Designing a minibinder against hemopexin

The target is hemopexin from Penicillium, possibly a single domain of it: MSGASIDAAYIEPSNGHGYVFKGDRYVCIKVIPGTTIDRINWGPKAYAEAWKSLVHAGFTMVDAVIPIPDNTGSIWVFSGVKYARINFKDDKVTFGPALIAENWPSLVKAGFPTVDAILPTPGEPNHAYFFYKDQFARVTLTPGKAESSIVYGPSHIAKNWPVLASSGIHRLDAVIPAPGFPNDAYFFLGDKYVRLTVEPGTVQDKIVFGPASVVKHWPALKDL

The starting binder is: SEEDEMSEEEREEKFKELLRKILRELVKEYQEENGNPENEEDMEQIVEEIIEEIEESGSLQMLMFVYERNGEEKLREVLKELLVDRLEERAQQ

Predicted complex (target, then binder):
Amino acid sequence: MSGASIDAAYIEPSNGHGYVFKGDRYVCIKVIPGTTIDRINWGPKAYAEAWKSLVHAGFTMVDAVIPIPDNTGSIWVFSGVKYARINFKDDKVTFGPALIAENWPSLVKAGFPTVDAILPTPGEPNHAYFFYKDQFARVTLTPGKAESSIVYGPSHIAKNWPVLASSGIHRLDAVIPAPGFPNDAYFFLGDKYVRLTVEPGTVQDKIVFGPASVVKHWPALKDL
Amino acid sequence: SEEDEMSEEEREEKFKELLRKILRELVKEYQEENGNPENEEDMEQIVEEIIEEIEESGSLQMLMFVYERNGEEKLREVLKELLVDRLEERAQQ
Repeated sequence: MSGASIDAAYIEPSNGHGYVFKGDRYVCIKVIPGTTIDRINWGPKAYAEAWKSLVHAGFTMVDAVIPIPDNTGSIWVFSGVKYARINFKDDKVTFGPALIAENWPSLVKAGFPTVDAILPTPGEPNHAYFFYKDQFARVTLTPGKAESSIVYGPSHIAKNWPVLASSGIHRLDAVIPAPGFPNDAYFFLGDKYVRLTVEPGTVQDKIVFGPASVVKHWPALKDL
Repeated sequence: SEEDEMSEEEREEKFKELLRKILRELVKEYQEENGNPENEEDMEQIVEEIIEEIEESGSLQMLMFVYERNGEEKLREVLKELLVDRLEERAQQ
């Protein structure tokens, strides 16, 4: 039963604090590194009540979020065909809203008109995996700018991430780095999640745990 | 070896005893660094509450993986985060 289908998440890998998004609402949580033990720091809340930058950007939902390399407190937020750069400490839009198609040449080249999830590439500080439907691409990120180029892909998730496919995860609602374990990530689809060890450039990813229930193992997300 | 024939339940119980041992050590270290916040009975209760939370969250197997692949020092770091989180929460009540 899918009562915890999240849209996006940003969790700081070093301390486990962050935000999880669903619909026009979010929750601020802490995940204890190395576990799925989570705490609500604040919320759930509607954007209209408390997140002025998202409202100013005109975003009524969030598809994907990624921290900007070398820019503490800044994130790129993707919503439909648009994105914005937001400083979440100041709660301000620092760029956009703007069209993905006009600003992300790698996503245009990959044929990704929207973004379902983004994972910073383990061990590669300026690379990220961008996921769209049953595909992904690994792209470069330029701190502070939307400039990017394709390192690999587009390609199918099932071909390059066989353990996700065998777990029934053929597309992603969200993905986050596992706090405290920079080579691991949690991959979410519906009420299902898995934790993998990610090895960039290979199909040698390893199941650490799962598939398992989000509602059961992530209680801070239960009411989101 | 006989360890290869140990049931999953036996492996989990043995691992939980290791967790308790480490948590007790961490409690003592915390008291030395921050003063003595609780008596000995309360510290044992905190240790067991952490173990219960680990089991209920599905994190027991994740921590076994940490121990097997990353060693006891990394496991200790994770357990210290759990302990500090709980002790700070108690101090604010």

Nothing here was tested in a laboratory, so all structures and effects on binding are computed predictions.

The first round makes Glu89→Gln in the binder's helix 4, where the glutamate only grazes target Arg39. Does this compromise recognition of the target? No, predicted recognition improves, and Gln89 is carried forward. The glutamine rests against Arg39. The glutamate had formed no salt bridge there, so a neutral amide may give up little while fitting more closely.

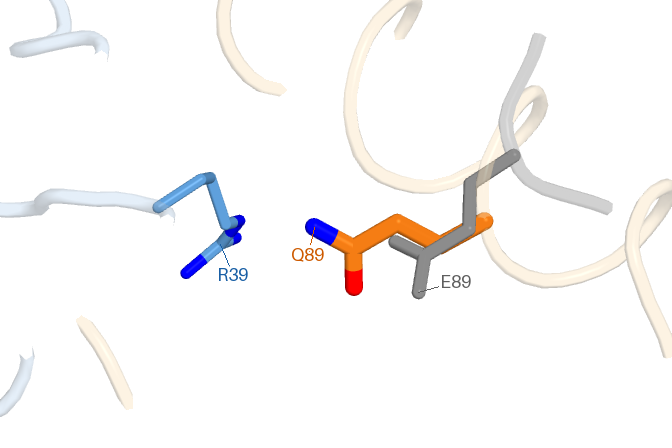
Glu89→Gln beside target Arg39, with the old side chain gray, the new one orange and target residues blue. Each close-up shows one of several predicted models, with close polar atoms joined by dashes; the text counts only contacts that most of the models share.

Binder Met62, in helix 3, lies against target Thr35, Thr36, Tyr186, Tyr193 and Phe209. Which direction does binding move with Met62→Asp? Sharply downward, in the prediction, and methionine stays. The variant cannot be placed reliably on the target, probably because a short, charged side chain is costly to bury among aromatic rings.

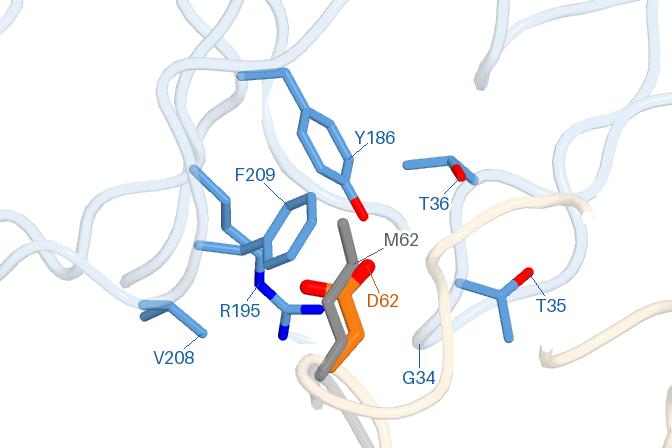
Met62→Asp among target residues including Thr35, Thr36, Tyr186 and Phe209.

Binder Glu53, in helix 2, touches target Ile37 and forms a salt bridge with Arg39. In helix 3, Phe65 meets target Val208, while Arg69 skims Thr197 and Lys206. If the running best acquired Glu53→Arg, Phe65→Met and Arg69→Leu, where would binding move? Most likely far downward, so all are discarded. Met65 and Leu69 both contact Val208, but Arg53 now brings positive charge near Arg39. That repulsion is a plausible cause, though this round cannot separate the mutations.

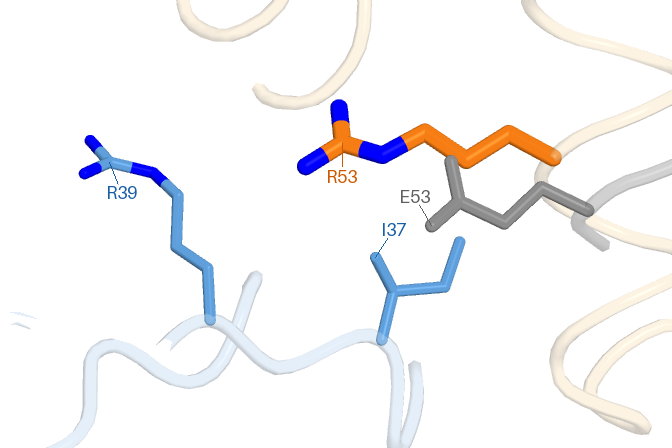
Glu53→Arg beside target Ile37 and Arg39.

The next round combines Leu63→Asn, Phe65→Val and Asp85→Glu. Leu63 touches target Thr35, Phe65 touches Val208, and Asp85, in helix 4, lies against Ile32 and pairs with Lys30 and Arg39. Could these mutations weaken the interaction? Yes, they likely weaken it greatly, and none is kept. Asn63 hardly reaches the target, Val65 still meets Val208, and Glu85 retains only the Arg39 salt bridge, while binder Glu81 picks up Lys30. Looser packing may be responsible.

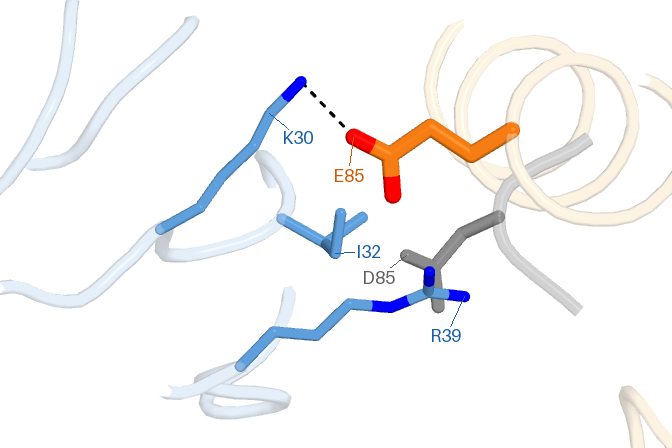
Asp85→Glu near target Lys30, Ile32 and Arg39.

Binder Lys74, in helix 4, leans on target Phe181. Does Lys74→Leu compromise recognition? Yes, modelled recognition suffers, and lysine stays. Leucine also touches Phe181, so the contacts do not explain the decline. In some models lysine hydrogen-bonds to the backbone of target Gly180, which leucine's side chain cannot do.

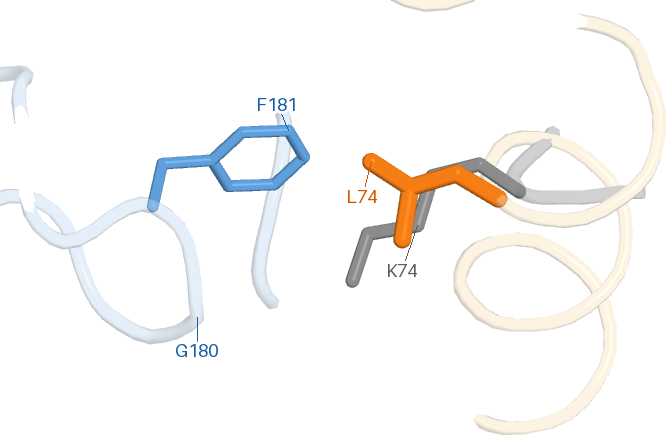
Lys74→Leu beside target Gly180 and Phe181.

Binder Ser57, in helix 2, hydrogen-bonds through its backbone to target Thr36, Asn70 brushes Phe181, and Asp85 pairs with Lys30 and Arg39. Which way does binding move with Ser57→Asn, Asn70→Met and Asp85→Trp? Far downward, by prediction, so the running best stands. Asn57 hydrogen-bonds to Thr36 and Ile37, Met70 meets Phe181, and Trp85 covers Lys30, Ile32 and Arg39. These additions may not repay the loss of the aspartate's salt bridges.

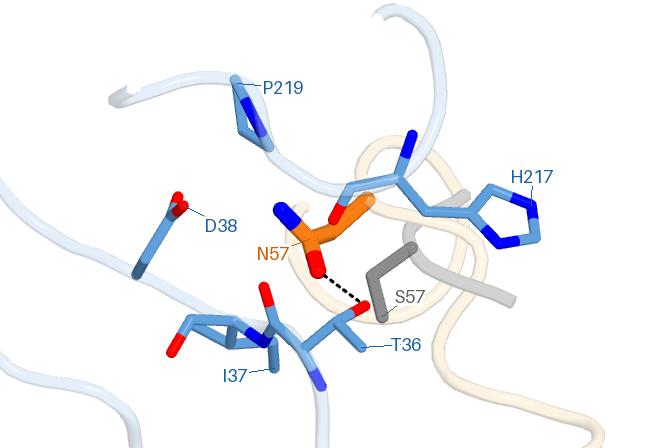
Ser57→Asn near target Thr36, Ile37, His217 and Pro219.

Binder Ser59, in helix 3, touches target Thr35 and hydrogen-bonds to the Thr36 backbone, while Asn70 remains marginal to Phe181. Suppose the running best acquired Ser59→Asn and Asn70→Asp: where would binding go? Most likely far upward, and both are carried forward. Asn59 keeps serine's contacts, reaches Ile37 and adds a hydrogen bond to Thr36, although binder Ser57 loses its own. Asp70 still hardly touches the target. An amide that both donates and accepts hydrogen bonds seems suited to this loop, but the credit belongs to the pair.

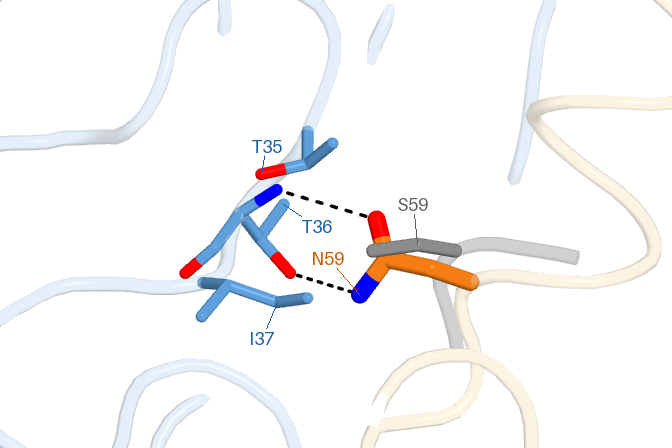
Ser59→Asn beside target Thr35, Thr36 and Ile37.

In the running best, Arg69 now forms a salt bridge with target Asp184 and a hydrogen bond with Thr197, close to the positive Arg195. Glu53 pairs with target Arg39, and Val78, in helix 4, rests on Gly34 and Phe181. Could Glu53→Leu, Arg69→Val and Val78→Lys weaken the interaction? Yes, a severe weakening is predicted, and they are dropped. No dependable arrangement emerges, perhaps because salt bridges vanish just as a charge enters a nonpolar contact.

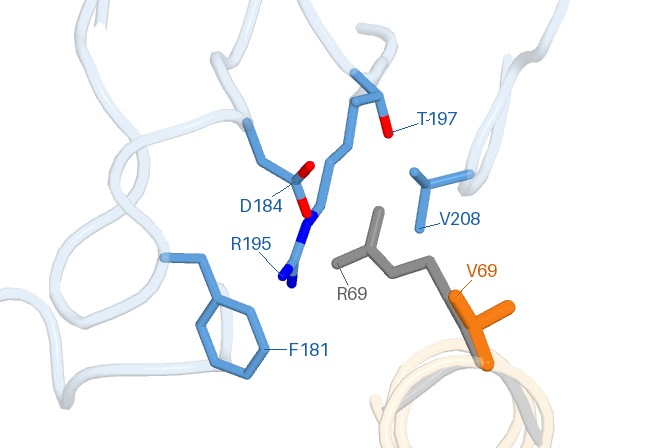
Arg69→Val, overlaid on the earlier design's pose, near target Asp184, Arg195 and Thr197.

Binder Asn59 hydrogen-bonds to target Thr36, Arg69 to Thr197 and Lys74 to the Gly180 backbone. Do Asn59→His, Arg69→Ser and Lys74→Met compromise recognition? Yes, predicted recognition falls steeply, and the running best is unchanged. The model finds no trustworthy placement, possibly because several polar contacts are disturbed together.

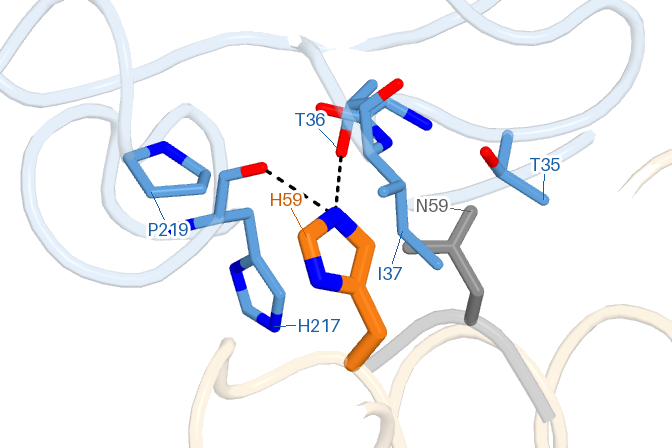
Asn59→His near target Thr35, Thr36 and Ile37.

Another round makes Glu53→Asn, Met62→Arg and Arg69→Glu, replacing the binder's partners for target Arg39, the aromatic patch and Asp184, respectively. Which direction does binding move? Computed binding drops a long way, and nothing is retained. The complex is too uncertain to read contacts from, but charge among the aromatics and an acid facing Asp184 could both be unfavorable.

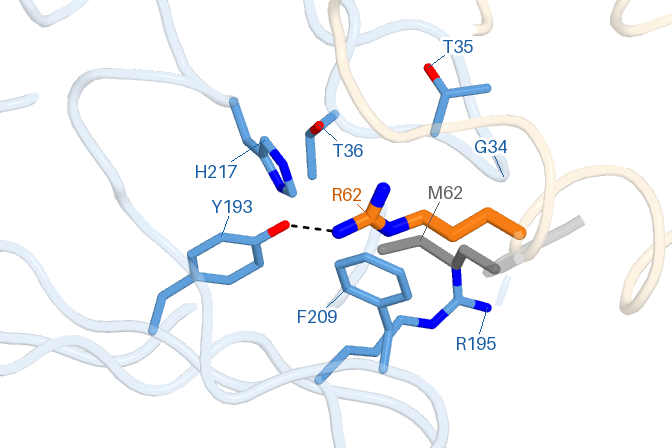
Met62→Arg among target residues including Tyr193, Arg195 and Phe209.

Binder Met62 currently touches target Thr36, Tyr186, Tyr193 and Phe209. If the running best acquired Met62→Ile alone, where would binding move? Probably nowhere; it stays about flat, and methionine remains. Isoleucine keeps only the Phe209 contact, suggesting that nonpolar character matters more here than methionine's reach.

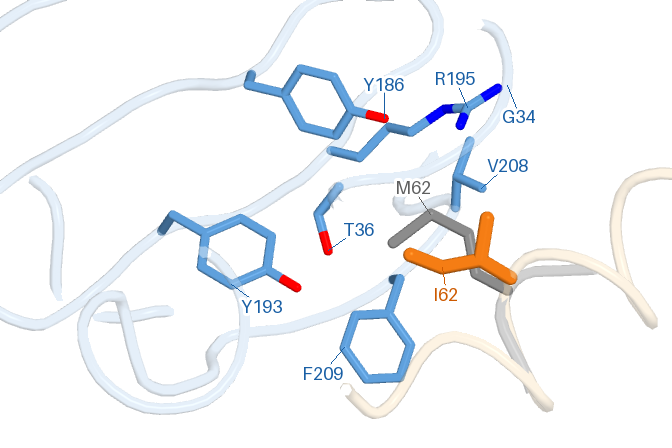
Met62→Ile near target Tyr186, Tyr193 and Phe209.

Could Asn59→His, Met62→Trp and Arg69→Val, which replace the binder's contacts with target Thr36, the aromatic patch and Asp184, weaken the interaction? Yes, probably by a wide margin, so they are set aside. No convincing complex forms in the model. Larger rings may crowd the interface, while valine cannot make a salt bridge.

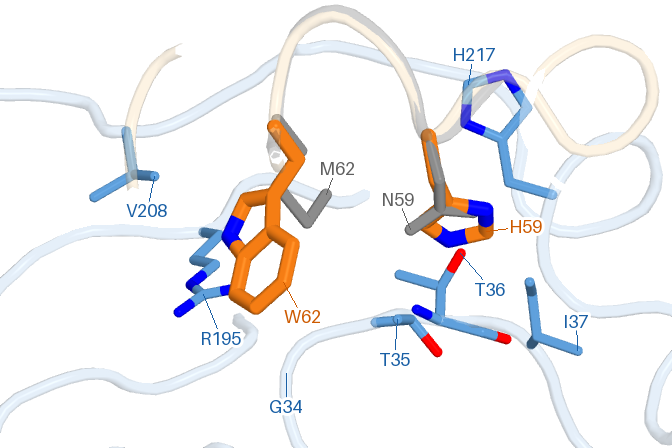
Met62→Trp and Asn59→His, overlaid on the earlier design's pose, near target Thr35, Thr36, Ile37 and Arg195.

Binder Gln89 now only brushes target Arg39. Does Gln89→Arg compromise recognition? No, predicted recognition is essentially unaffected, and glutamine stays. Arg89 lies against Arg39 despite their matching charges, so added contact may offset the repulsion.

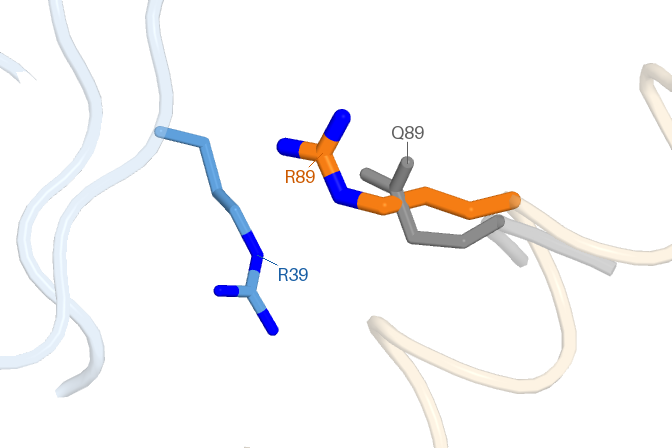
Gln89→Arg beside target Arg39.

Binder Gly58, in the loop before helix 3, skims target Phe209 and His217, Met62 occupies the aromatic patch, and Val66 touches Phe181. Which way does binding move with Gly58→Asn, Met62→Tyr and Val66→Met? Steeply downward in the model, and all are rejected. Asn58 hydrogen-bonds to target Lys216 and His217, Tyr62 does so to Tyr186 and Arg195, and Met66 still meets Phe181. Binder Lys74, however, loses its bond to Gly180. The extra bulk may shift the helices enough to outweigh the new bonds.

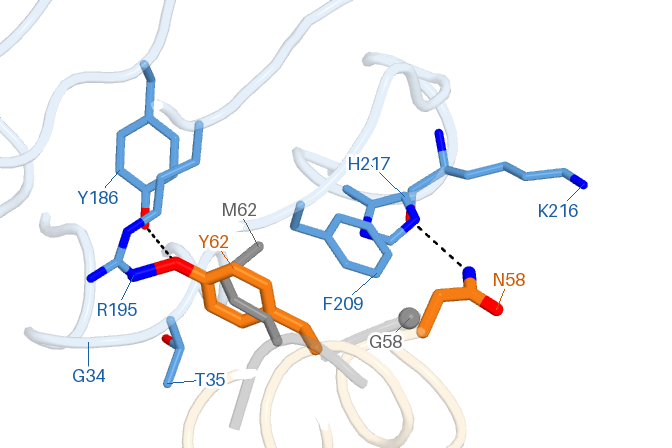
Met62→Tyr and Gly58→Asn near target Tyr186, Arg195, Phe209, Lys216 and His217.

Binder Leu82, within helix 4, sits against target Ile32. If the running best acquired Leu82→Pro, where would binding move? Most likely far downward, so leucine stays. The variant has no reliable docked position. Proline lacks the backbone NH that a helix relies on, and probably distorts this one.

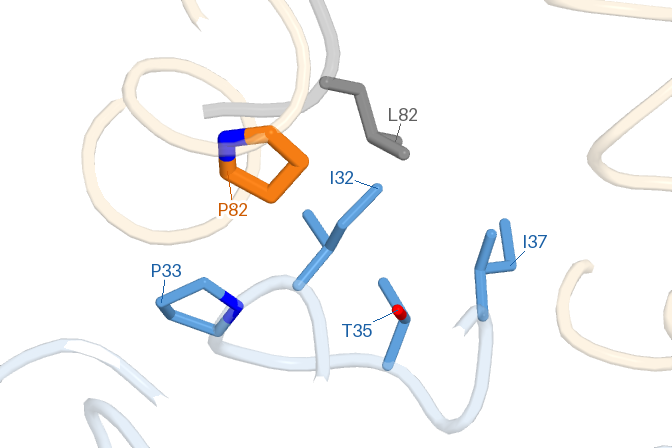
Leu82→Pro, overlaid on the earlier design's pose, near target Ile32, Pro33, Thr35 and Ile37.

Binder Ser57 now only grazes target Thr36, Ile37, Lys216 and His217, while Met62 meets the aromatic patch and Val66 meets Phe181. Could Ser57→Thr, Met62→Ile and Val66→Thr weaken the interaction? Unlikely; they are expected to strengthen it, and all are carried forward. Thr57 nestles against Ile37, His217 and Pro219, Ile62 touches Phe209, and Thr66 keeps Phe181. Since Ile62 alone changed little, the gain probably involves the threonines, perhaps through the added methyl group at position 57.

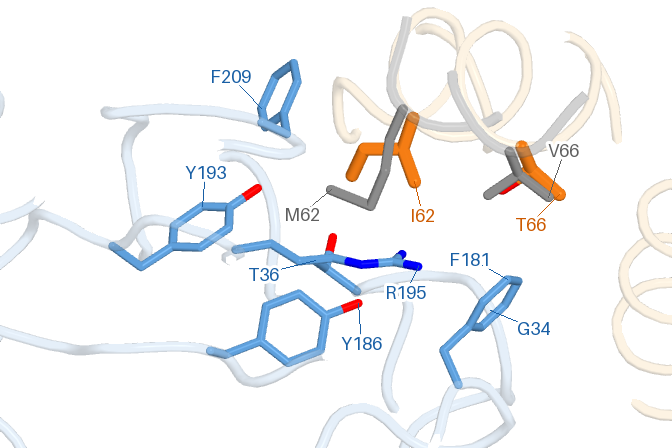
Met62→Ile and Val66→Thr near target Phe181, Tyr186, Tyr193 and Phe209.

Binder Asp70, in helix 3, has only a glancing contact with target Phe181. Does Asp70→Glu compromise recognition? No, modelled recognition is about the same, and aspartate stays. The longer glutamate reaches Phe181, but binder Arg69 loses its contacts with Asp184, Arg195 and Thr197. These changes may cancel, or neither may matter much.

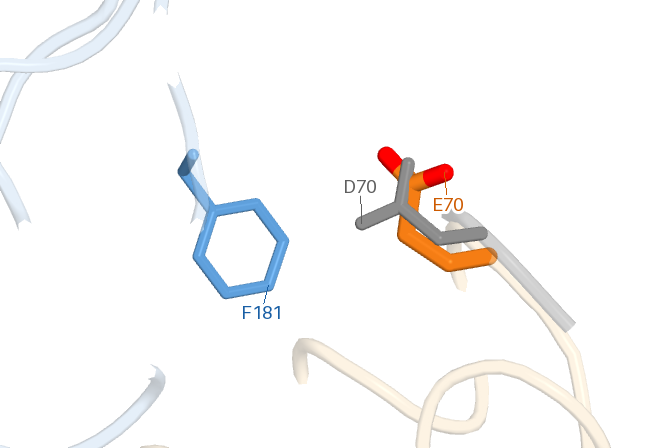
Asp70→Glu beside target Phe181.

Along helix 4, Lys74 contacts target Gly180 and Phe181, Glu81 touches Pro33, and Asp85 meets Ile32 and pairs with Arg39. Which direction does binding move with Lys74→Ala, Glu81→Met and Asp85→Trp? Far downward, as predicted by the model, and none is kept. Ala74 loses steady contact, Met81 still touches Pro33, and Trp85 spreads over Lys30, Ile32 and Arg39 without a salt bridge. Losing polar anchors at separate points on the helix is a likely reason.

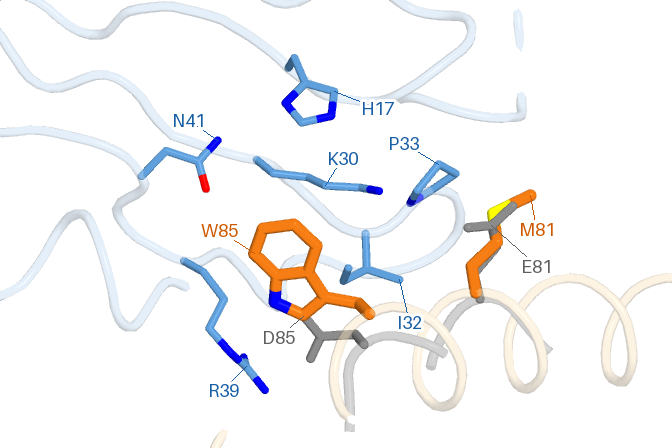
Asp85→Trp and Glu81→Met near target Lys30, Ile32, Pro33 and Arg39.

The best design overall carries Ser57→Thr, Ser59→Asn, Met62→Ile, Val66→Thr, Asn70→Asp and Glu89→Gln. It is predicted to bind far better than the start, with a confidently modelled interface. Its sequence is: SEEDEMSEEEREEKFKELLRKILRELVKEYQEENGNPENEEDMEQIVEEIIEEIEETGNLQILMFTYERDGEEKLREVLKELLVDRLEQRAQQ

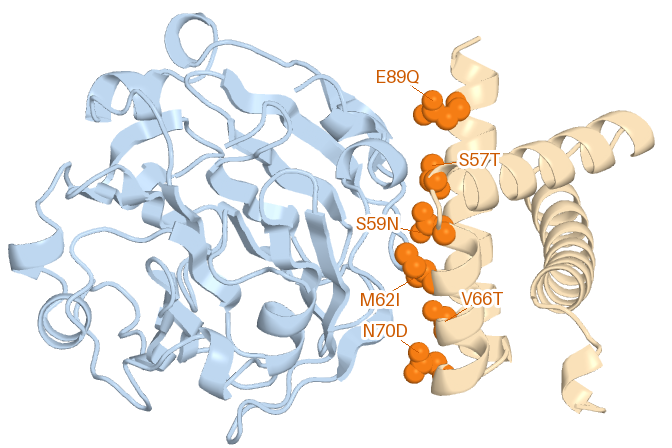
The whole final complex, with the target pale blue, the binder pale orange and side chains that differ from the start as orange spheres.

Against this target, the predictions favor acids at binder positions 53 and 85 facing target Arg39, and small polar residues, Thr57 and Asn59, along the target's Thr35 to Ile37 loop. These preferences come from combined mutations and are therefore tentative. Binder position 62 suits a medium-sized nonpolar residue, methionine or isoleucine, against target Phe209. Phe65, Val78 and Leu82 supply further nonpolar contact, Thr66 meets target Phe181, and lysine is preferred to leucine at 74. Arg69 can pair with target Asp184, though that bridge may be dispensable. At the edge, position 70 accepts either acid, and position 89 takes glutamine or arginine.

The predictions argue most directly against aspartate at 62 and proline at 82. Less certainly, they discourage arginine or large rings at 62, histidine at 59, and trading the binder's salt bridges with target Arg39 for bulk.